Student: The target is a cyclic nucleotide-binding domain-containing protein from Alphaproteobacteria.

Target sequence: MSLKIIIALLQRHDLFADLDPVRLEVLAFTAEQPEFEPGQTLFEAGEPAEDAYLIVEGEAVMLAHVGAEARSGEKRALRLDRGDLIGETALFQGGVRRSTVKAATHLQTLRISRSVFERLMEEFPEMAGAVARALSRRLEAAGREIAGLSRDMDQKNKTDGRAG

Starting minibinder sequence: SEESAAEYLAMLSKLMKKFDKLFKKFASIVASLDADDESFDAMKKEANELKAQLLDLLKLMKEIVKKMLKQEKEKLAA

Folding the sequences together gives this model.
Amino acid sequence: MSLKIIIALLQRHDLFADLDPVRLEVLAFTAEQPEFEPGQTLFEAGEPAEDAYLIVEGEAVMLAHVGAEARSGEKRALRLDRGDLIGETALFQGGVRRSTVKAATHLQTLRISRSVFERLMEEFPEMAGAVARALSRRLEAAGREIAGLSRDMDQKNKTDGRAG
Amino acid sequence: SEESAAEYLAMLSKLMKKFDKLFKKFASIVASLDADDESFDAMKKEANELKAQLLDLLKLMKEIVKKMLKQEKEKLAA
């Protein structure tokens, strides 16, 4: 797997854009590079969230977010591809996985652990802006999830109760 | 005066853990709601209380993130 391709993908990602090329090279060289076959699971909803996966090549499918299944009961799938960072909130939040992710094709990734990311932030405090922007996006998504579940809850009202 | 970025992140991490716990409970109640169940009204009331708490936490976390972004912008401008 080409380090130059990995470094280029990292440079394009907001979380890592503030790191200089030497630091990106070290990250790309030292991080694990797990591969997955089509249908293999990267992680399941409810598992501890401790790392993120940068897609170097291939496609993955993110299945049903926590709470998304309550809406009409249909599963939703989101496709992810080269340059996407799967499970990025694990790097700065902790907790559990909110979605199940499976490889849709042969998948080559770079695994970035939260402990590695925390050390990067300690060494490079200037990454704080990128993390704040990522958290802002996460909070907006959380608001949409609350709204979605609230609509699901309201649709479960008793139909004979037309008192409104 | 103002907290450092590290202090804001520590505050956010604590609040996010509380949010995720309450959100899981909220989602679970909504998923199990059944209009034919005797406990429907009680469960819906509990879900609405959780929703209110989640929205309050979300507002607080958004305010902290806004402070972080403002602080970083001011540092870059200096």

All structures and binding effects here are predictions from modelled interfaces, not measurements.

The first substitution is F23Y. In the binder's first helix, F23 rests against target R98, E145, I146 and L149. Does F23Y undermine what the starting design already does well?

Tutor: No, it is predicted to keep pace. Y23 still meets target E145, I146 and L149, though no longer R98. The aromatic ring probably does the work either way. The starting design remains the current lead.

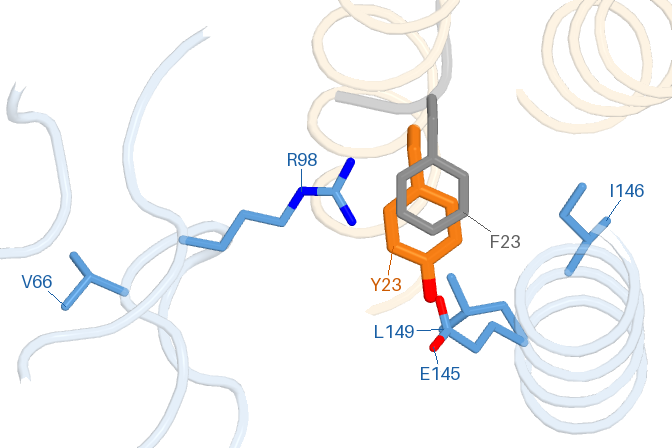
F23Y near target V66, R98, E145, I146 and L149, with the old side chain gray, the new one orange and target residues blue. In every panel, a dashed line is a polar contact in that particular model; the text counts only contacts that most of the models share.

Student: Binder L12, also in the first helix, only grazes target L135. True or false: the L12I variant binds less tightly than the current lead.

Tutor: False; predicted binding is roughly equal. I12 settles against target L135, as does binder V65, and binder L9 reaches target V131. These added contacts bring no clear benefit, so L12 stays.

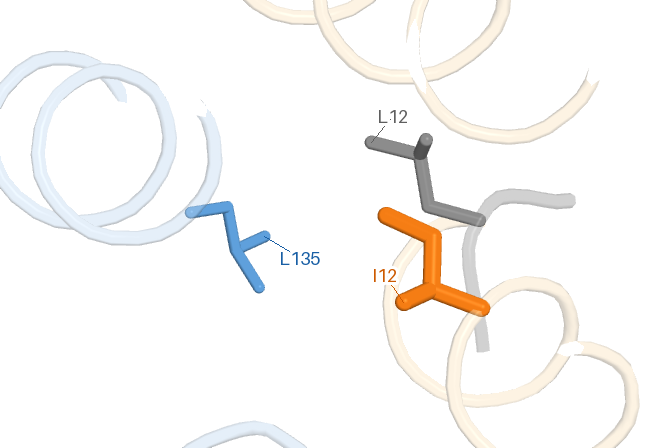
L12I beside target L135.

Student: In the binder's second helix, N48 brushes target M153. Would you keep the N48D variant or drop it?

Tutor: Either way; computed binding doesn't shift. D48 touches M153 just as lightly, and binder K44 loses its hydrogen bond to target N157, which suggests that bond is dispensable. The current lead keeps N48.

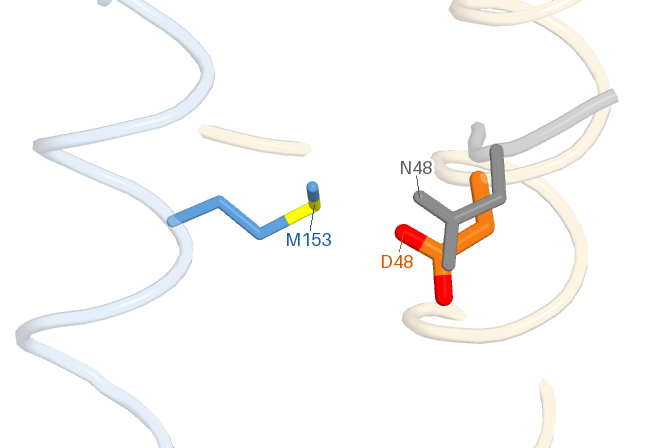
N48D beside target M153.

Student: Further along that helix, binder L58 lies against target L139. Does L58K make this binder stickier?

Tutor: No, less sticky in the predictions. K58 has no stable contact with the target, and the binder sits in a different pose. A charged tip is probably too costly to bury against a hydrophobic surface, so leucine stays.

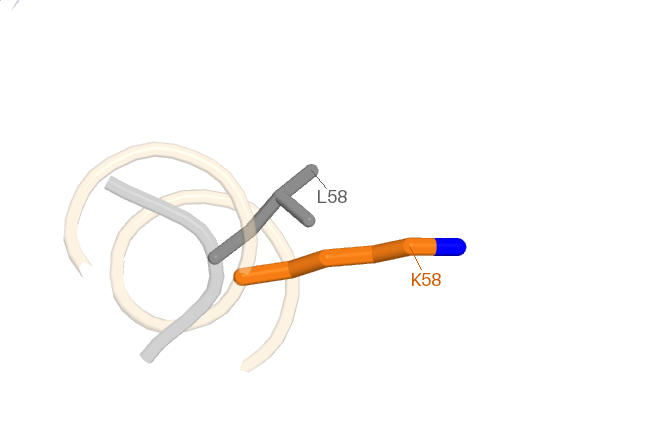
L58K, with the old binder laid onto the new pose and no target residue close enough to draw.

Student: Binder L69, late in the second helix, touches target A132. Does L69M undermine what the current lead does well?

Tutor: No, modelled binding keeps pace. M69 covers the same alanine, so either hydrophobic side chain seems adequate. The substitution isn't carried forward.

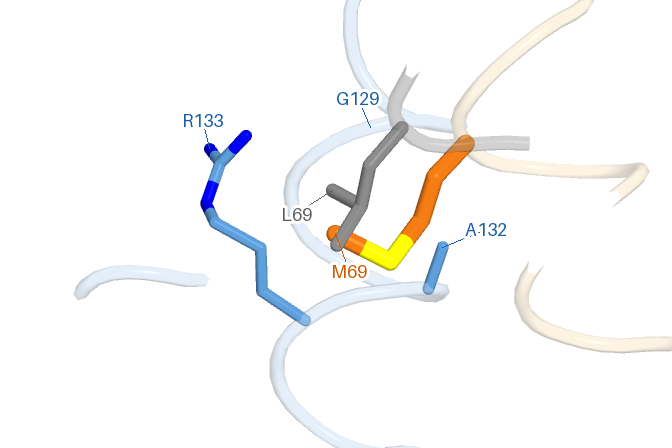
L69M near target G129, A132 and R133.

Student: Back to binder L58 and its contact with target L139. True or false: the L58R variant binds less tightly than the current lead.

Tutor: True, it is predicted to bind less tightly. As with lysine, the pose changes and the new residue finds no lasting partner. Both results suggest that this site needs a nonpolar side chain, and L58 is retained.

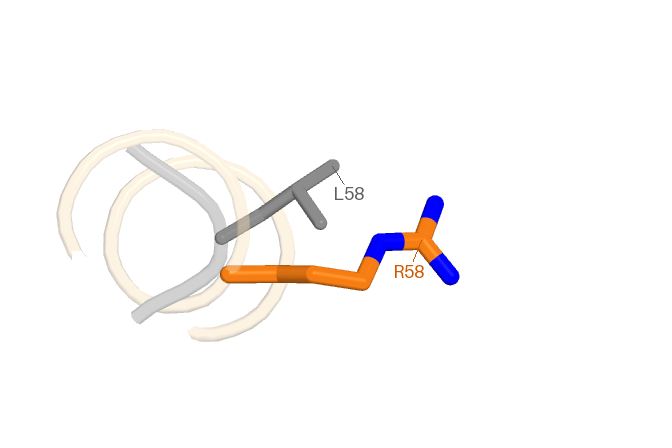
L58R, with the old binder overlaid on the new pose and no target residue near enough to show.

Student: Binder A35, in the loop between the helices, skims target K156. Would you keep A35S or drop it?

Tutor: Either way; expected binding doesn't move. S35 makes only glancing contact with target K156 and T159, probably too little for its hydroxyl to matter. A35 stays.

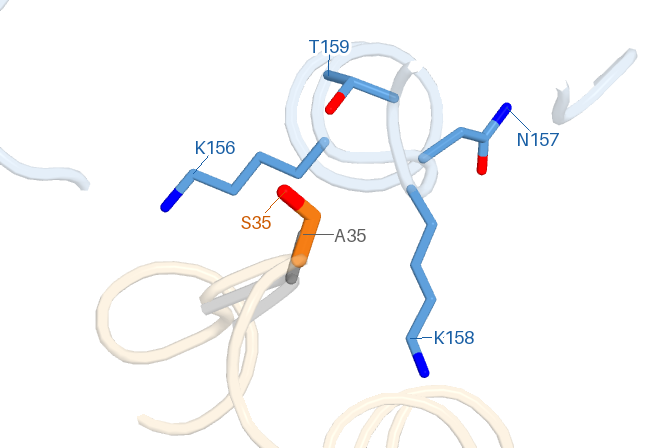
A35S near target K156, N157, K158 and T159.

Student: Binder V30, in the first helix, nestles against target L149, D152 and M153, and its backbone hydrogen-bonds to K156. Does V30K make the binder stickier?

Tutor: No, about equally sticky by prediction. K30 still touches L149, D152 and M153, plausibly through its hydrocarbon stem. Binder residues 30 and 33 lose their backbone bonds to target K156, and binder K44 its bond to target N157. Meanwhile binder S4 and A6 engage target E122, and binder A5 meets target M121. Gains and losses may cancel, and V30 stays.

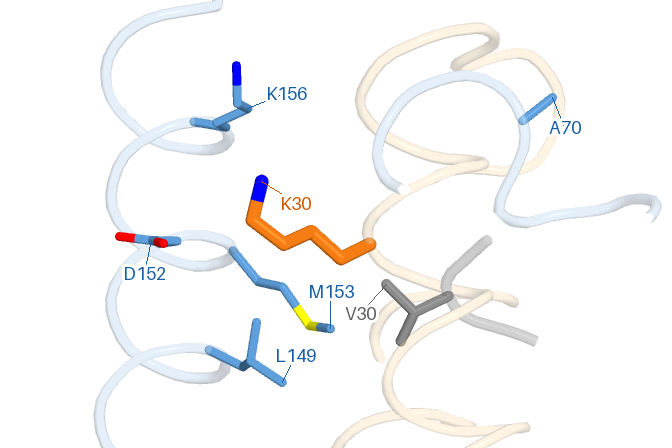
V30K among target A70, L149, D152, M153 and K156.

Student: In the second helix, binder V65 contacts target A132 and S136. Does V65M undermine the current lead?

Tutor: No, it keeps pace in the model. The longer M65 touches target L135, S136 and L139, while binder K62 stops leaning on L139. Binder S4 and A6 again pick up target E122. The packing seems rearranged without being improved, so V65 remains.

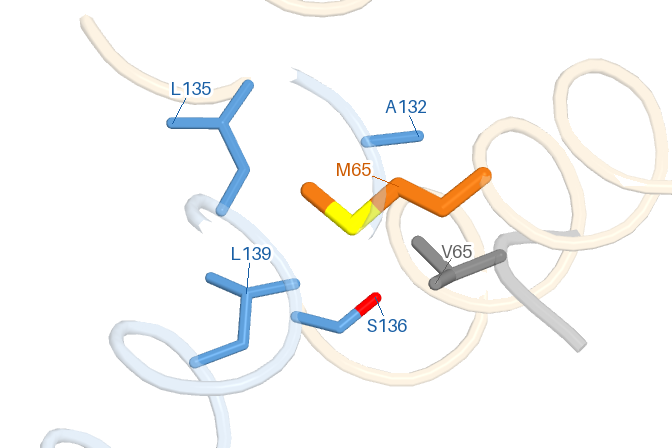
V65M among target A132, L135, S136 and L139.

Student: Nearby, binder K62 lies along target L139 and forms a salt bridge with E140. True or false: the K62R variant binds less tightly.

Tutor: False; computed binding is roughly equal. R62 preserves both interactions, presumably because it also offers a long stem and a positive tip. The current lead is unchanged.

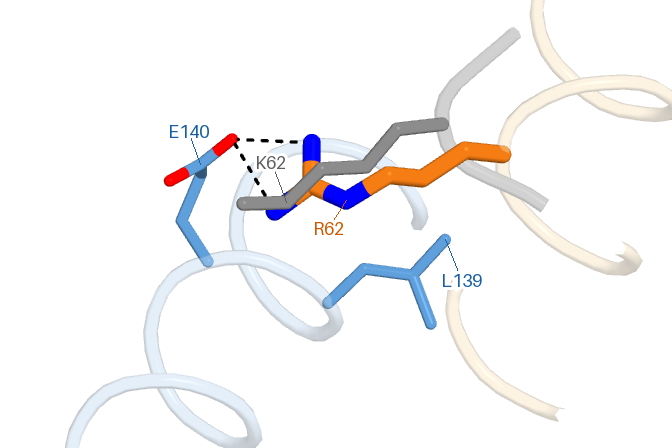
K62R beside target L139 and E140.

Student: Binder M16, midway along the first helix, touches target Q93 and R138. Would you keep the M16Y variant or drop it?

Tutor: Keep it; predicted binding improves, and this becomes the current lead. Y16 holds on to target Q93 and trades R138 for L139. Binder S4 and the backbone of A6 also hydrogen-bond to target E122, and binder A5 meets target M121. The ring may fit well between the target's loop and helix. Similar N-terminal contacts appear with V30K and V65M without a net gain, though, so the cause is uncertain.

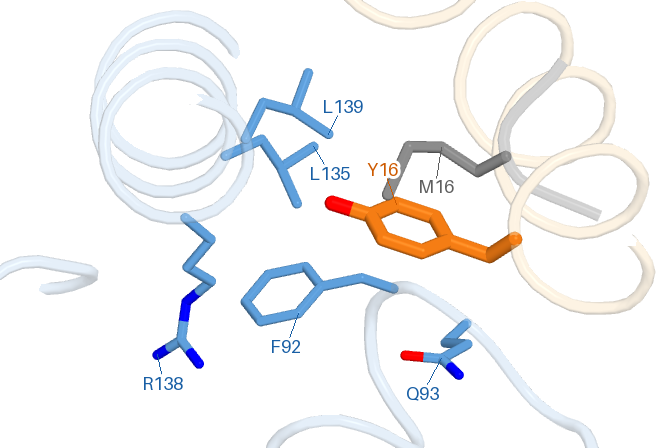
M16Y among target F92, Q93, L135, R138 and L139.

Student: Binder L9, early in the first helix, now sits against target F92 and M121. Does L9D make the binder stickier?

Tutor: No, it is predicted to be far less sticky. D9 still touches F92 and forms a salt bridge with target R114, but it loses M121 and lies near the negative target E118. Binder S4 and A6 lose their hydrogen bonds to target E122, and binder A5 leaves M121. The salt bridge apparently cannot repay the lost hydrophobic contact and the repulsion. L9 stays.

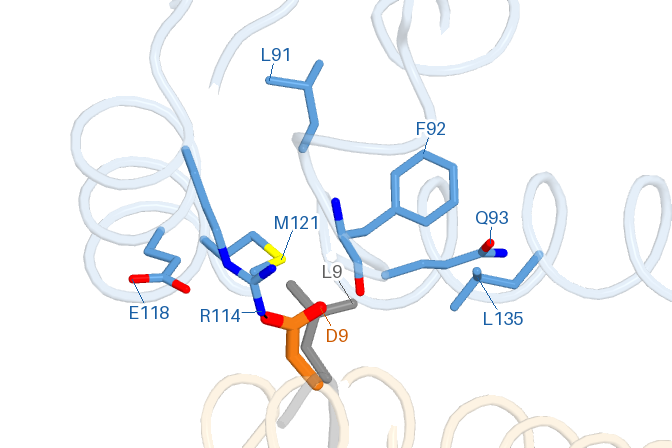
L9D with nearby target residues including F92, R114, E118 and M121.

Student: Binder D20, in the same helix, forms a salt bridge with target R98. Does D20A undermine what the current lead does well?

Tutor: No, predicted binding holds level. A20 has no persistent target contact and binder Y16 slips off target L139, while binder S13 gains a hydrogen bond to the backbone of target G94. The salt bridge probably adds little, as is common near solvent. With no gain, D20 stays.

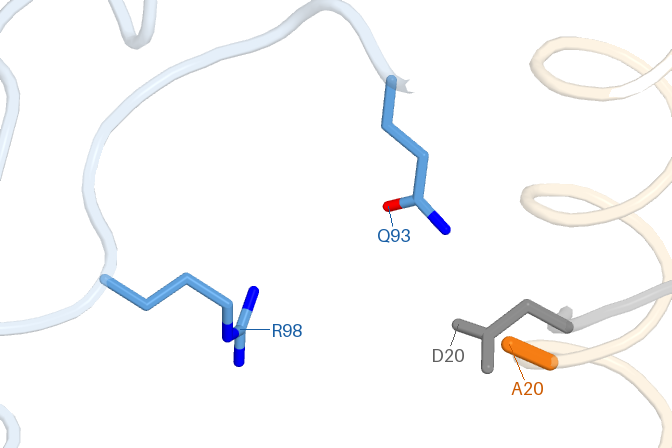
D20A near target Q93 and R98.

Student: Binder S13, also in the first helix, hydrogen-bonds to the backbone of target Q93. True or false: the S13G variant binds less tightly than the current lead.

Tutor: False; it is predicted to bind more tightly, so S13G joins M16Y in the current lead. G13 gives up that bond and only brushes target F92 and Q93, so the contacts don't explain the gain. Removing the side chain might give the target's loop more room, despite glycine's usual cost in a helix.

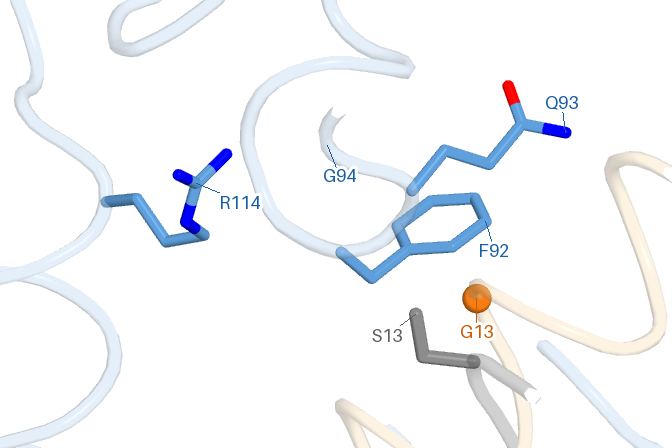
S13G near target F92, Q93, G94 and R114.

Student: Binder Y16 rests on target Q93 and L139, and Y16M restores the starting residue. Would you keep that variant or drop it?

Tutor: Either way; modelled binding is about the same, so Y16 stays. M16 now touches target F92. Tyrosine's advantage shows with binder S13 but not with G13, which suggests that these positions, a helical turn apart, influence each other.

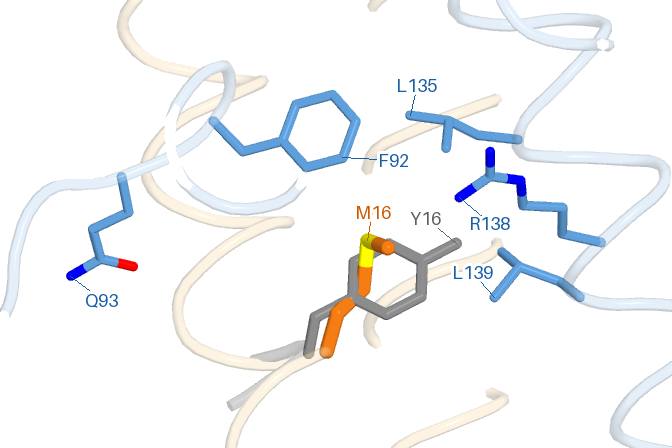
Y16M among target F92, Q93, L135, R138 and L139.

Student: Binder S4, just before the first helix, hydrogen-bonds to target E122. Does S4H make the binder stickier?

Tutor: No, it is computed to be less sticky, and S4 stays. H4 keeps a hydrogen bond to E122 and also presses against it, so the contacts give no clear reason. Perhaps the small serine suits the start of a helix better.

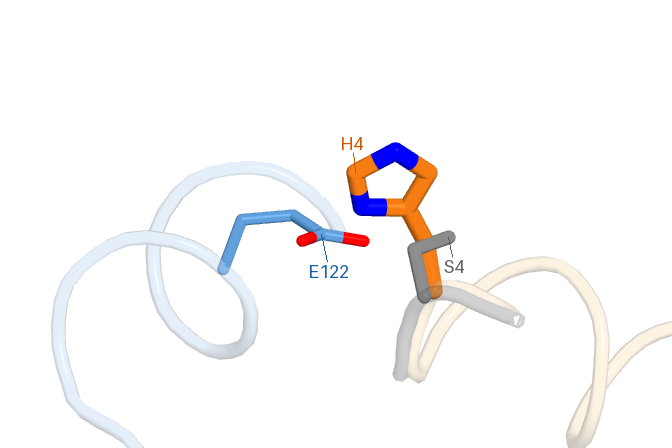
S4H beside target E122.

Student: Next to it, binder A5 touches target M121, and its backbone hydrogen-bonds to E122. Does A5K undermine the current lead?

Tutor: Yes, it greatly undermines predicted binding, so A5 stays. K5 retains those interactions and adds contact with target E122 and A128, so lost contacts aren't the explanation. A long, charged side chain may be crowded or poorly hydrated where alanine fits.

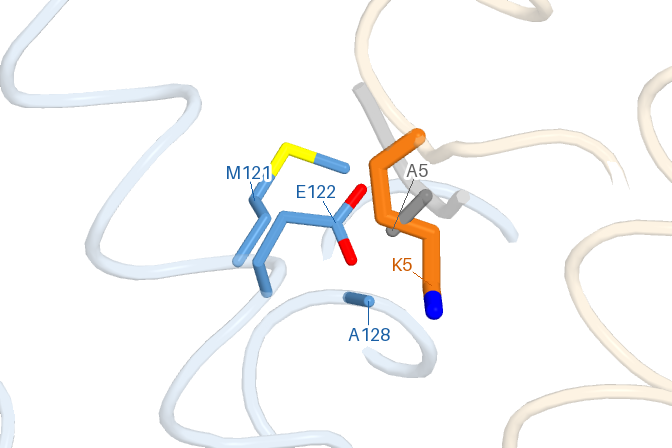
A5K near target M121, E122 and A128.

Student: Binder L60, in the second helix, has no consistent contact with the target. True or false: the L60Q variant binds less tightly.

Tutor: False; expected binding is roughly equal. Q60 doesn't engage the target either, so the position probably lies outside the interface. L60 is retained.

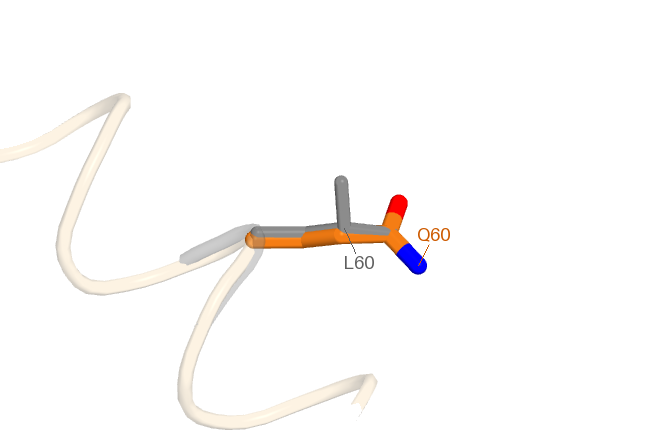
L60Q, with no target residue close enough to draw.

Student: Which variant is best overall?

Tutor: S13G/M16Y, which is predicted to bind far better than the starting design and has a confidently modelled interface.

Its sequence is: SEESAAEYLAMLGKLYKKFDKLFKKFASIVASLDADDESFDAMKKEANELKAQLLDLLKLMKEIVKKMLKQEKEKLAA

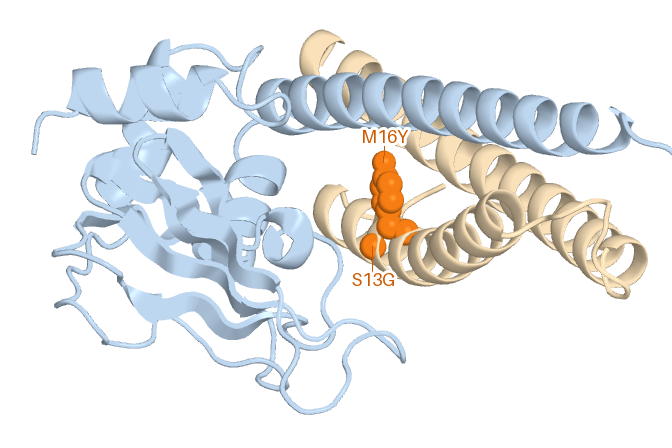
The whole final complex, with the target pale blue, the binder pale orange and the S13G/M16Y positions as orange spheres.

Student: So what does this target want from a binder?

Tutor: The predictions favor a hydrophobic face along the target helix bearing A132, L139, I146, L149 and M153. Binder F19, F23, F26, L55, L58, V65 and L69 supply much of it. Similar side chains are tolerated at binder positions 23, 65 and 69, but positive charge is disfavored at 58. Either lysine or arginine at binder position 62 pairs with target E140.

Around target F92, M121 and E122, the predictions favor leucine over aspartate at binder position 9, and the small S4 and A5 over histidine and lysine. Facing the target loop at Q93, they favor glycine at binder position 13, after which tyrosine or methionine serves at 16. Above all, they argue against putting charge into the nonpolar contacts at binder positions 5, 9 and 58, even when it brings extra contact or a new salt bridge.